# Nanobody edits against a DUF2946 domain-containing protein from Alcaligenaceae

Target sequence: MDEQVIAAMAKWPHVPAAYGWLSLNERGLWRFHHNGDFEANPEGERIENSQLIAFFGRNYCVNEGGEWYVQNGPQRVYLSLPHAPFILFYDEAAARLSTHHGHTIKAVKHWYLSDEGRIFVQSDVGPAMLIGRDVPAWLEQIQVIAADGQRRPFAEADVAAILAGQQLTLSLTTAEGELSANCGLLESHKAEQTLGFVSMPKP

Starting nanobody, numbered sequentially along the chain: EVQLVESGGGLVQAGGSLRLSCAASGSTIIIANAGWYRQAPGKQRVVVASIYITGETYYSNSVKGRFTISRDNAKNTVYLQMNSLKPEDTAVYYCWLLSLGNEEYWGQGTQVTVSS

The predicted pose of the binder on its target:
Amino acid sequence: MDEQVIAAMAKWPHVPAAYGWLSLNERGLWRFHHNGDFEANPEGERIENSQLIAFFGRNYCVNEGGEWYVQNGPQRVYLSLPHAPFILFYDEAAARLSTHHGHTIKAVKHWYLSDEGRIFVQSDVGPAMLIGRDVPAWLEQIQVIAADGQRRPFAEADVAAILAGQQLTLSLTTAEGELSANCGLLESHKAEQTLGFVSMPKP
Amino acid sequence: EVQLVESGGGLVQAGGSLRLSCAASGSTIIIANAGWYRQAPGKQRVVVASIYITGETYYSNSVKGRFTISRDNAKNTVYLQMNSLKPEDTAVYYCWLLSLGNEEYWGQGTQVTVSS
Repeated sequence: MDEQVIAAMAKWPHVPAAYGWLSLNERGLWRFHHNGDFEANPEGERIENSQLIAFFGRNYCVNEGGEWYVQNGPQRVYLSLPHAPFILFYDEAAARLSTHHGHTIKAVKHWYLSDEGRIFVQSDVGPAMLIGRDVPAWLEQIQVIAADGQRRPFAEADVAAILAGQQLTLSLTTAEGELSANCGLLESHKAEQTLGFVSMPKP
Repeated sequence: EVQLVESGGGLVQAGGSLRLSCAASGSTIIIANAGWYRQAPGKQRVVVASIYITGETYYSNSVKGRFTISRDNAKNTVYLQMNSLKPEDTAVYYCWLLSLGNEEYWGQGTQVTVSS
């Protein structure tokens, strides 16, 4: 969190929080909702200003209830999160998994395969979802770690096993090291429960 | 570049009313919070009233019940209605706003003089 933001919090300690003004979509794009009207207009307006996007990334916080927000000076601006608090990008050439604001993932606590074909992650920065366009590259590179420690490629039979409720140990080799964790099923309608975040914070 | 244009100041007798306006220009700015500060001669600038993105308001104790802040987001304009004015309200009144992205902007100030 920026020092100027911390100073503003001390200066104005009782500014009410805002809800429905800011969201993060499935492509990792920040969206602004002019009247706090995310529910009525989920598309909103794209925020393209790179300095503002960088500001959001530096001042992105979570409360104890799993509600994510940007600290905008003295004001918490809570996010509407239809997918996850973080959207991940997998750069196969660089062997790097990173967040929508450029943070490199260095540890994974749990992988999830959803019933809708998405990859969710409990990561070192929090709950995340892999961008859909990178799922094929992830599937090609992720390896199953057998009970004897042998590595093998992830296959269609493994997808079926996970969808049937089995857990597998999966590892992704990256430039930062191995991202190894168990992978289980995520039911899409239980994503908030399973990952521990609130999709639609309310006052 | 964001510019704040204040208007509505002037000379008024005690007990009278004035309405201050502050219009923000800058097509890309998103106003999160806005308000009015005032500075009497030889004194520090102090908060008068604030209005937040939600429409909620704050008033200093010295103006509570007499002043009303409002905003019109379509016009990027903030208003201060000042009623039951007292000589102690004499000051330069400054519009301020805080953008999304934590950028502060200040107007040039408008003089309010309350005479007996």

All structures and binding effects described here come from computation rather than measurement.

## p.Ala32Tyr

The edit p.Ala32Tyr enlarges a CDR1 residue that only grazes the target's Asn72 and Gln75. The variant's affinity for the target is estimated to be far lower than that of the running best, the starting design. The tyrosine does lie against target Gln75 and Val77, so the loss is not for want of contact. A broad, rigid ring may be hard to accommodate here.

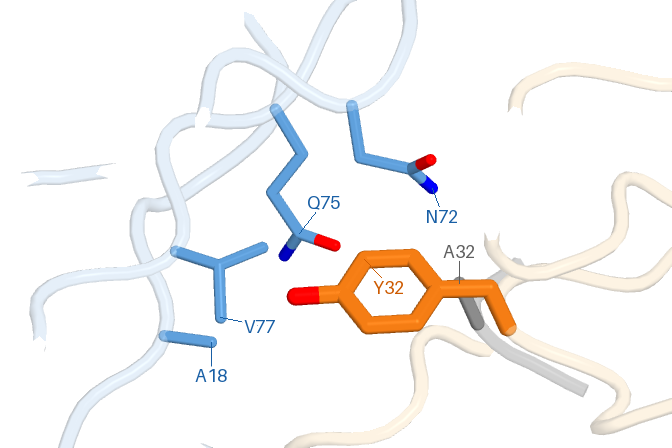
Binder edit p.Ala32Tyr beside target Asn72, Gln75 and Val77, with the old side chain gray, the new one orange and target residues blue. In every panel, a dashed line is a polar contact in that particular model; the description keeps to bonds found in a majority of the models.

## p.Leu100His

In CDR3, Leu100 rests against the target's Phe32, Phe56 and Asn72. Introduced into this binder, p.Leu100His is predicted to be a major setback for binding. The variant cannot be placed reliably on the target, so its contacts are unknown. A polar imidazole is probably a poor substitute for leucine beside two phenylalanine rings.

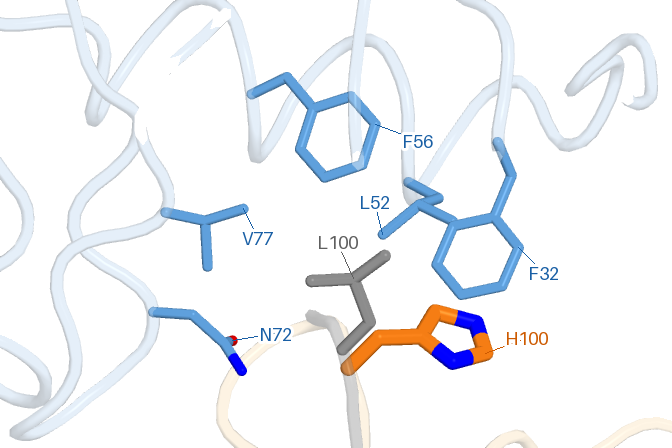
Binder edit p.Leu100His with target Phe32, Leu52, Phe56 and Asn72.

## p.Tyr52Lys

Tyr52, in CDR2, covers Val15 and Pro16 in a target loop, and p.Tyr52Lys exchanges its ring for a flexible, charged chain. The model has this variant binding much worse, with no dependable binding orientation. Aromatic rings sit well against proline, and lysine likely gives up that fit while bringing charge to a nonpolar patch.

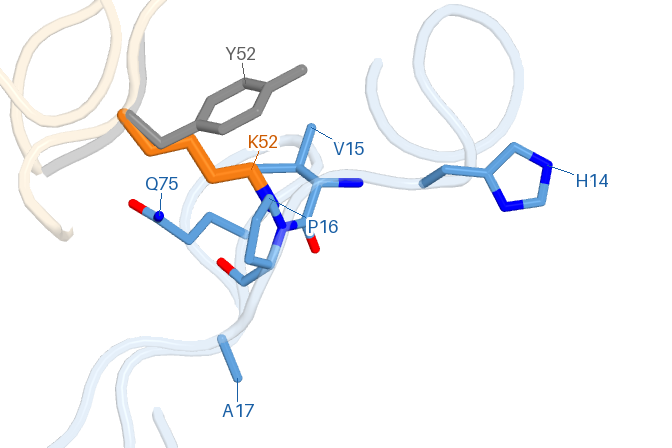
Binder edit p.Tyr52Lys, overlaid on the earlier design's pose, near target His14, Val15, Pro16 and Ala17.

## p.Tyr52Gly

Here the side chain covering target Val15 and Pro16 is removed altogether. Against the target, p.Tyr52Gly is expected to make for a worse binder. Gly52 holds no lasting contact, and a new hydrogen bond from binder Asn102 to the backbone of target Gly73 does not compensate. The penalty is smaller than with lysine, suggesting that an empty space costs less than a mismatched side chain.

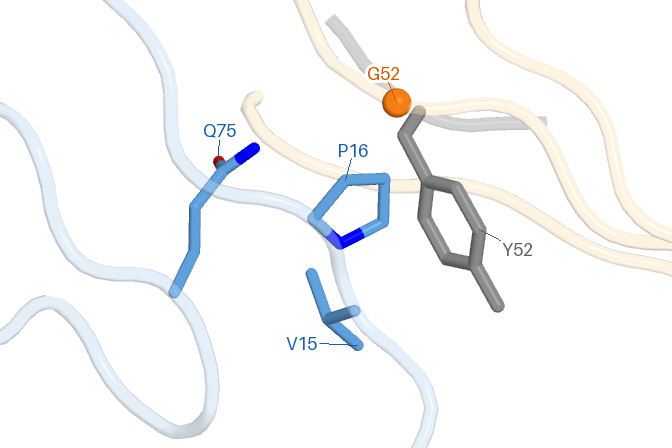
Binder edit p.Tyr52Gly with target Val15, Pro16 and Gln75.

## p.Leu100Glu

The edit p.Leu100Glu puts a carboxylate where leucine meets target Phe32, Phe56 and Asn72. Affinity is estimated to fall far below that of the running best, and the modelled complex is too uncertain to interpret. Burying a charge against phenylalanines would mean shedding water for little in return, which fits the histidine result.

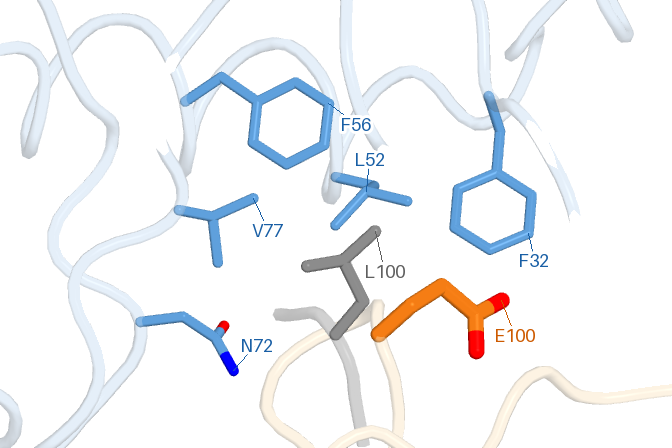
Binder edit p.Leu100Glu, overlaid on the earlier design's pose, among target Phe32, Leu52, Phe56 and Asn72.

## p.Tyr52Asn

With p.Tyr52Asn, a short, neutral amide replaces the ring over target Val15 and Pro16. The edit is computed to be a severe setback for binding, and no trustworthy arrangement of the two proteins emerges. Charge alone therefore cannot account for the losses at this position. All three replacements lack tyrosine's broad, flat face, which is probably what this loop needs.

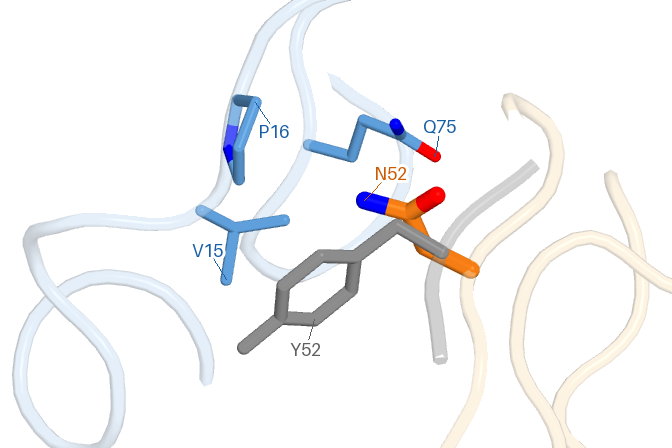
Binder edit p.Tyr52Asn with target Val15, Pro16 and Gln75.

## p.Asn33Asp

Asn33, in CDR1, hydrogen-bonds to the target's Gln75, and p.Asn33Asp keeps its shape while adding a negative charge. The variant is predicted to bind better and becomes the running best. Asp33 bonds to the same glutamine, so the contacts alone do not explain the gain. A carboxylate may simply be a stronger acceptor for the glutamine's amide hydrogens.

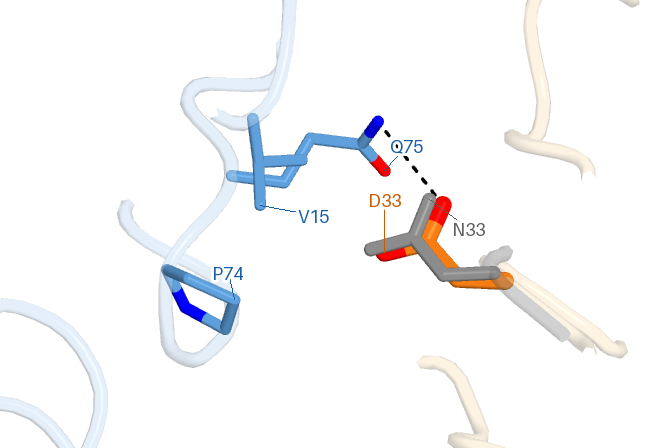
Binder edit p.Asn33Asp near target Val15, Pro74 and Gln75.

## p.Leu98Trp

Leu98, in CDR3, leans on the target's Pro74, and p.Leu98Trp makes it much larger. In the prediction, this gives a worse binder than the Asp33 design. The indole reaches target Ala8 as well as Pro74. Elsewhere, binder Ile30 meets target Ile47, and binder Asn73 hydrogen-bonds to the backbone of target His34. These additions do not explain the loss, though such distant changes hint that the binder shifts to accommodate the ring.

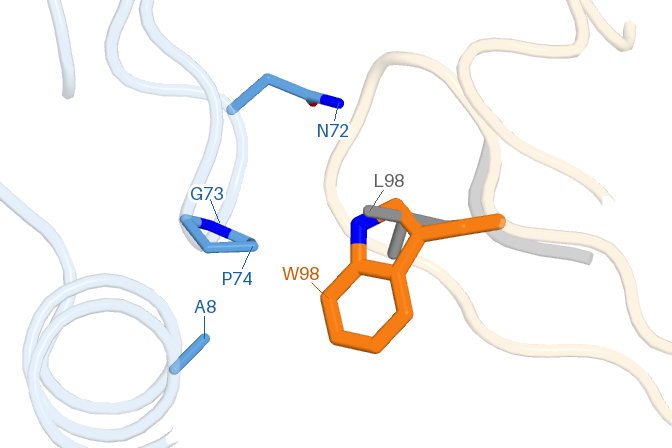
Binder edit p.Leu98Trp with target Ala8, Asn72, Gly73 and Pro74.

## p.Asn102Gly

Asn102, in CDR3, touches target Val5, Phe55 and Gly73, and its backbone hydrogen-bonds to target Asn72. The p.Asn102Gly variant's affinity is estimated to be close to that of the running best, which stays in place. The backbone bond survives while the other contacts go, and binder Leu100 recovers a contact with target Phe56 that the Asp33 design lacks. The main chain seems to do the important work at position 102.

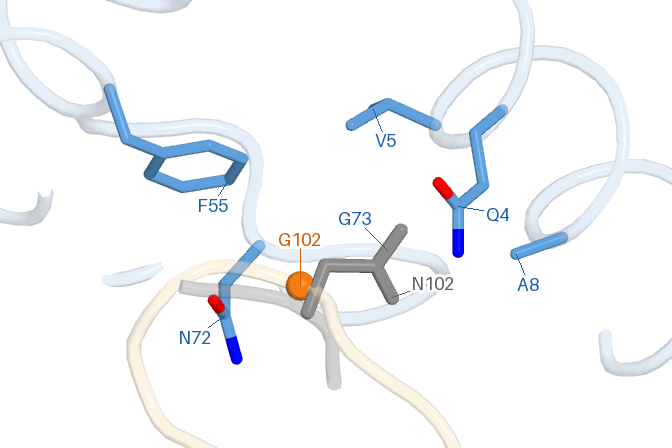
Binder edit p.Asn102Gly near target Val5, Phe55, Asn72 and Gly73.

## p.Thr28Ile, p.Tyr52Asn and p.Leu100Phe

This variant combines p.Thr28Ile, at a CDR1 position with no stable target contact, p.Tyr52Asn, over target Val15 and Pro16, and p.Leu100Phe, beside target Phe32 and Asn72. Together they are predicted to be a large setback, leaving the binder's placement unresolved. Asn52 did comparable harm by itself in the starting design and could suffice here, so neither Ile28 nor Phe100 can be judged.

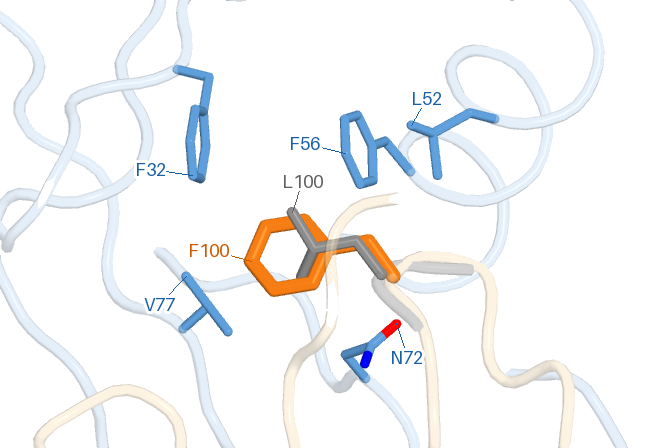
Binder edit p.Leu100Phe among target Phe32, Leu52, Phe56 and Asn72.

## p.Ser99Ala

Ser99, in CDR3, hydrogen-bonds to target Asn72 through its backbone, and p.Ser99Ala removes only its hydroxyl. The variant is expected to bind about equally well, and it is not carried forward. Alanine makes the same backbone bond, so the hydroxyl appears dispensable.

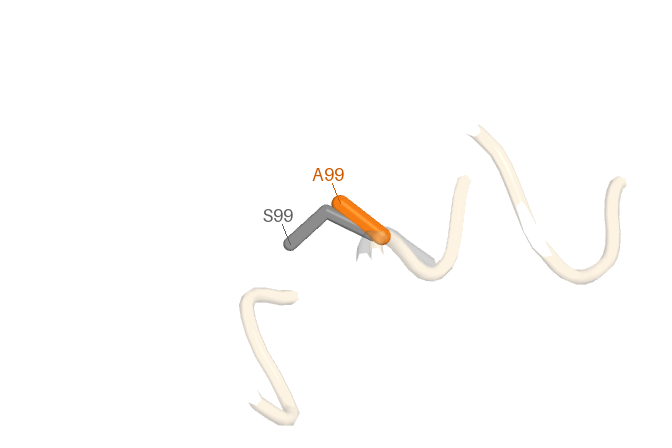
Binder edit p.Ser99Ala, with no target residue close enough to be drawn.

## p.Leu98Thr

The edit p.Leu98Thr puts a shorter, more polar residue in place of the leucine on target Pro74. Against the target, this makes for a worse binder in the model. Thr98 has no persistent contact with the target and probably falls short of the proline. Position 98 seems to need nonpolar reach, although the tryptophan variant shows that size alone is not enough.

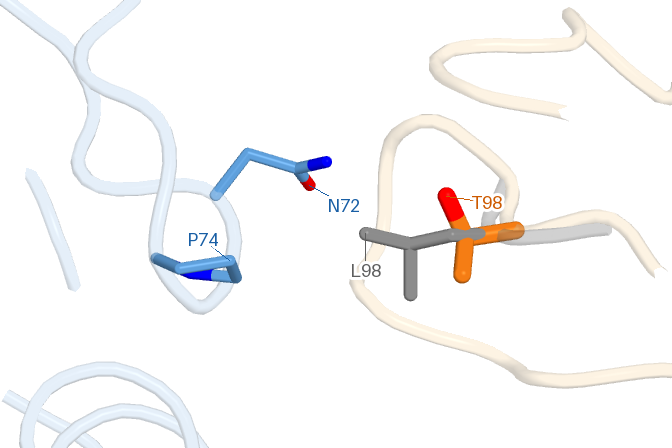
Binder edit p.Leu98Thr with target Asn72 and Pro74.

## p.Asp33Glu, p.Glu56Arg and p.Asn102Lys

Here p.Asp33Glu lengthens the partner of target Gln75, and p.Glu56Arg reverses the charge of a CDR2 residue lying on target Pro16. Alongside them, p.Asn102Lys adds a positive charge where asparagine contacts target Val5, Phe55, Asn72 and Gly73. Estimated affinity is far lower than that of the running best, and no credible complex is obtained. Longer side chains or added positive charge could be responsible, but the three effects cannot be separated.

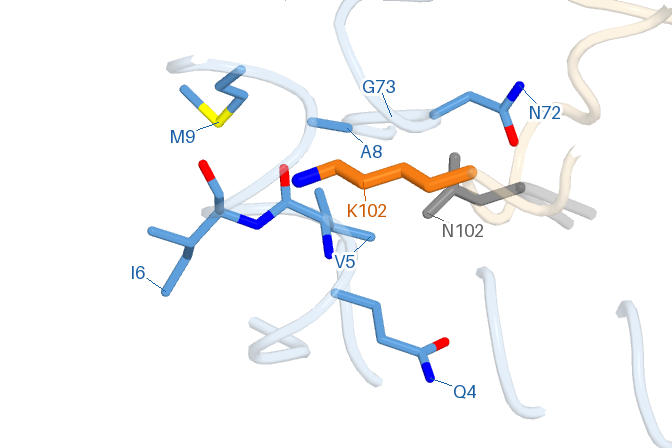
Binder edit p.Asn102Lys, overlaid on the earlier design's pose, near target Gln4, Val5, Ala8, Asn72 and Gly73.

## p.Leu100Pro

In the running best, Leu100 contacts target Phe32 and Asn72. Introduced here, p.Leu100Pro is predicted to be a major setback, again without a well-defined binding mode. Proline is nonpolar, but it lacks leucine's reach and constrains a backbone whose residues on either side hydrogen-bond to target Asn72. Taken with histidine and glutamate, this suggests that the site needs both hydrophobicity and the appropriate shape.

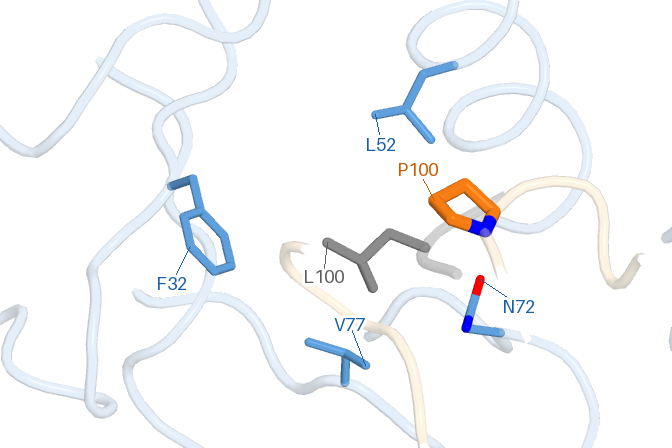
Binder edit p.Leu100Pro, overlaid on the earlier design's pose, with target Phe32, Leu52, Asn72 and Val77.

## p.Tyr58Lys, p.Leu98Trp and p.Asn102Gly

The edit p.Tyr58Lys changes a CDR2 residue that makes no regular target contact. With it come p.Leu98Trp, at the leucine on target Pro74, and p.Asn102Gly, at the asparagine beside target Val5, Phe55, Asn72 and Gly73. The variant is computed to bind better, and all three edits join Asp33 in the running best.

Trp98 now nestles among target Ala8, Trp12, Asn72, Gly73 and Pro74, and hydrogen-bonds to the backbone of Asn72. The Gly102 backbone bonds to target Gln4 and Asn72, binder Leu100 regains target Phe56, and Lys58 stays unengaged. Alone, Trp98 was unfavorable and Gly102 neutral, so removing the asparagine side chain plausibly lets the indole settle in. A contribution from Lys58 cannot be excluded.

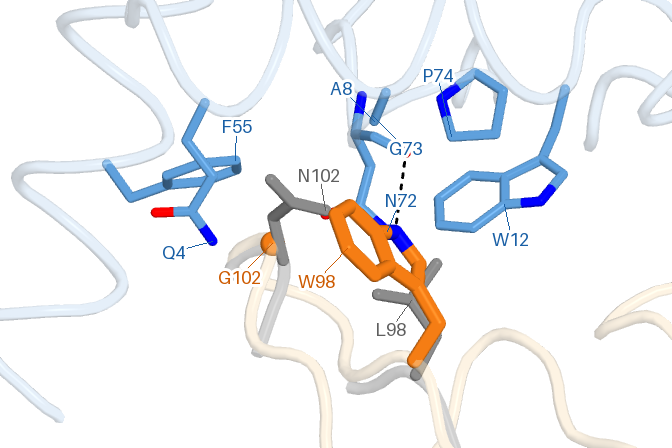
Binder edits p.Leu98Trp and p.Asn102Gly with target Gln4, Ala8, Trp12, Asn72, Gly73 and Pro74.

## p.Trp98Leu

With Lys58 and Gly102 retained, p.Trp98Leu takes away the indole that spans target Ala8, Trp12 and Asn72 to Pro74. This is predicted to make for a worse binder, so Trp98 stays. Leucine reaches only Pro74. Binder Leu100 loses its contact with target Asn72 and Gly102 its bond to target Gln4, although binder Glu104 picks up target Trp12. The reversal isolates the tryptophan's contribution: it helps in this background, probably by filling space that leucine leaves open.

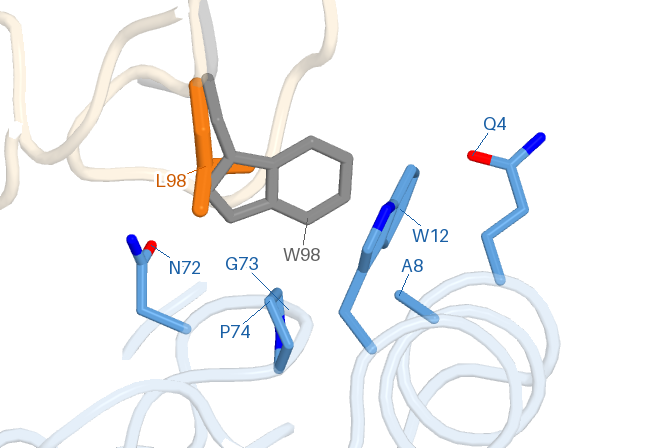
Binder edit p.Trp98Leu with target Ala8, Trp12, Asn72, Gly73 and Pro74.

## p.Ala32Met

The edit p.Ala32Met gives a long, flexible side chain to the CDR1 alanine that skims target Asn72 and Gln75. The variant's affinity is estimated to be higher than that of the running best, which it replaces. Met32 lightly brushes target Phe32, Asn72, Gln75 and Val77. Binder Leu100 exchanges target Asn72 for Leu52, binder Glu104 meets target Trp12, and Gly102 loses its bond to target Gln4. Such light contacts only partly explain the gain, but methionine may bend into a space that tyrosine's ring fits poorly.

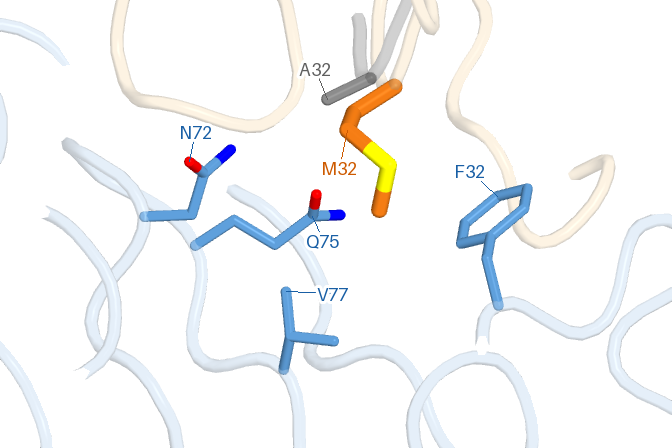
Binder edit p.Ala32Met with target Phe32, Asn72, Gln75 and Val77.

## What this target wants from a binder

The overall best design carries p.Ala32Met, p.Asn33Asp, p.Tyr58Lys, p.Leu98Trp and p.Asn102Gly. Its interface is modelled with confidence, and it is predicted to bind far better than the starting nanobody.

Final sequence: EVQLVESGGGLVQAGGSLRLSCAASGSTIIIMDAGWYRQAPGKQRVVVASIYITGETKYSNSVKGRFTISRDNAKNTVYLQMNSLKPEDTAVYYCWLWSLGGEEYWGQGTQVTVSS

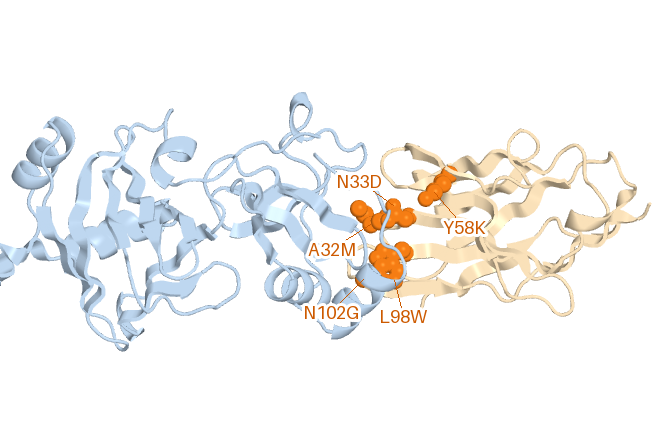
The whole final complex, with the target pale blue, the binder pale orange and side chains that differ from the start as orange spheres.

The predictions favor a CDR3 whose backbone at positions 99, 101 and 102 hydrogen-bonds to target Asn72, with nonpolar side chains alongside. Leu100 suits the patch formed by target Phe32, Leu52 and Phe56. Tryptophan at 98 fills the space between target Ala8, Trp12 and Pro74, but it is favored only in company with Gly102 and Lys58, of which the glycine is the likelier enabler.

In the other loops, the predictions favor Tyr52 over target Val15 and Pro16, aspartate at 33 facing target Gln75, and a pliable methionine at 32. The modelled interface also uses binder Ile30 on target Phe32, Ile53 on target Trp21 and Glu56 on target Pro16. Binder Tyr37, Trp96 and Glu104 gather around target Trp12, and Glu104 forms a salt bridge with target Lys11. None of these supporting positions was varied alone.

The predictions argue against polar residues or proline at 100, loss of the aromatic ring at 52, a short side chain at 98 and a bulky ring at 32. They also favor judging nearby positions together, since the same tryptophan at 98 hurts in one background and helps in another.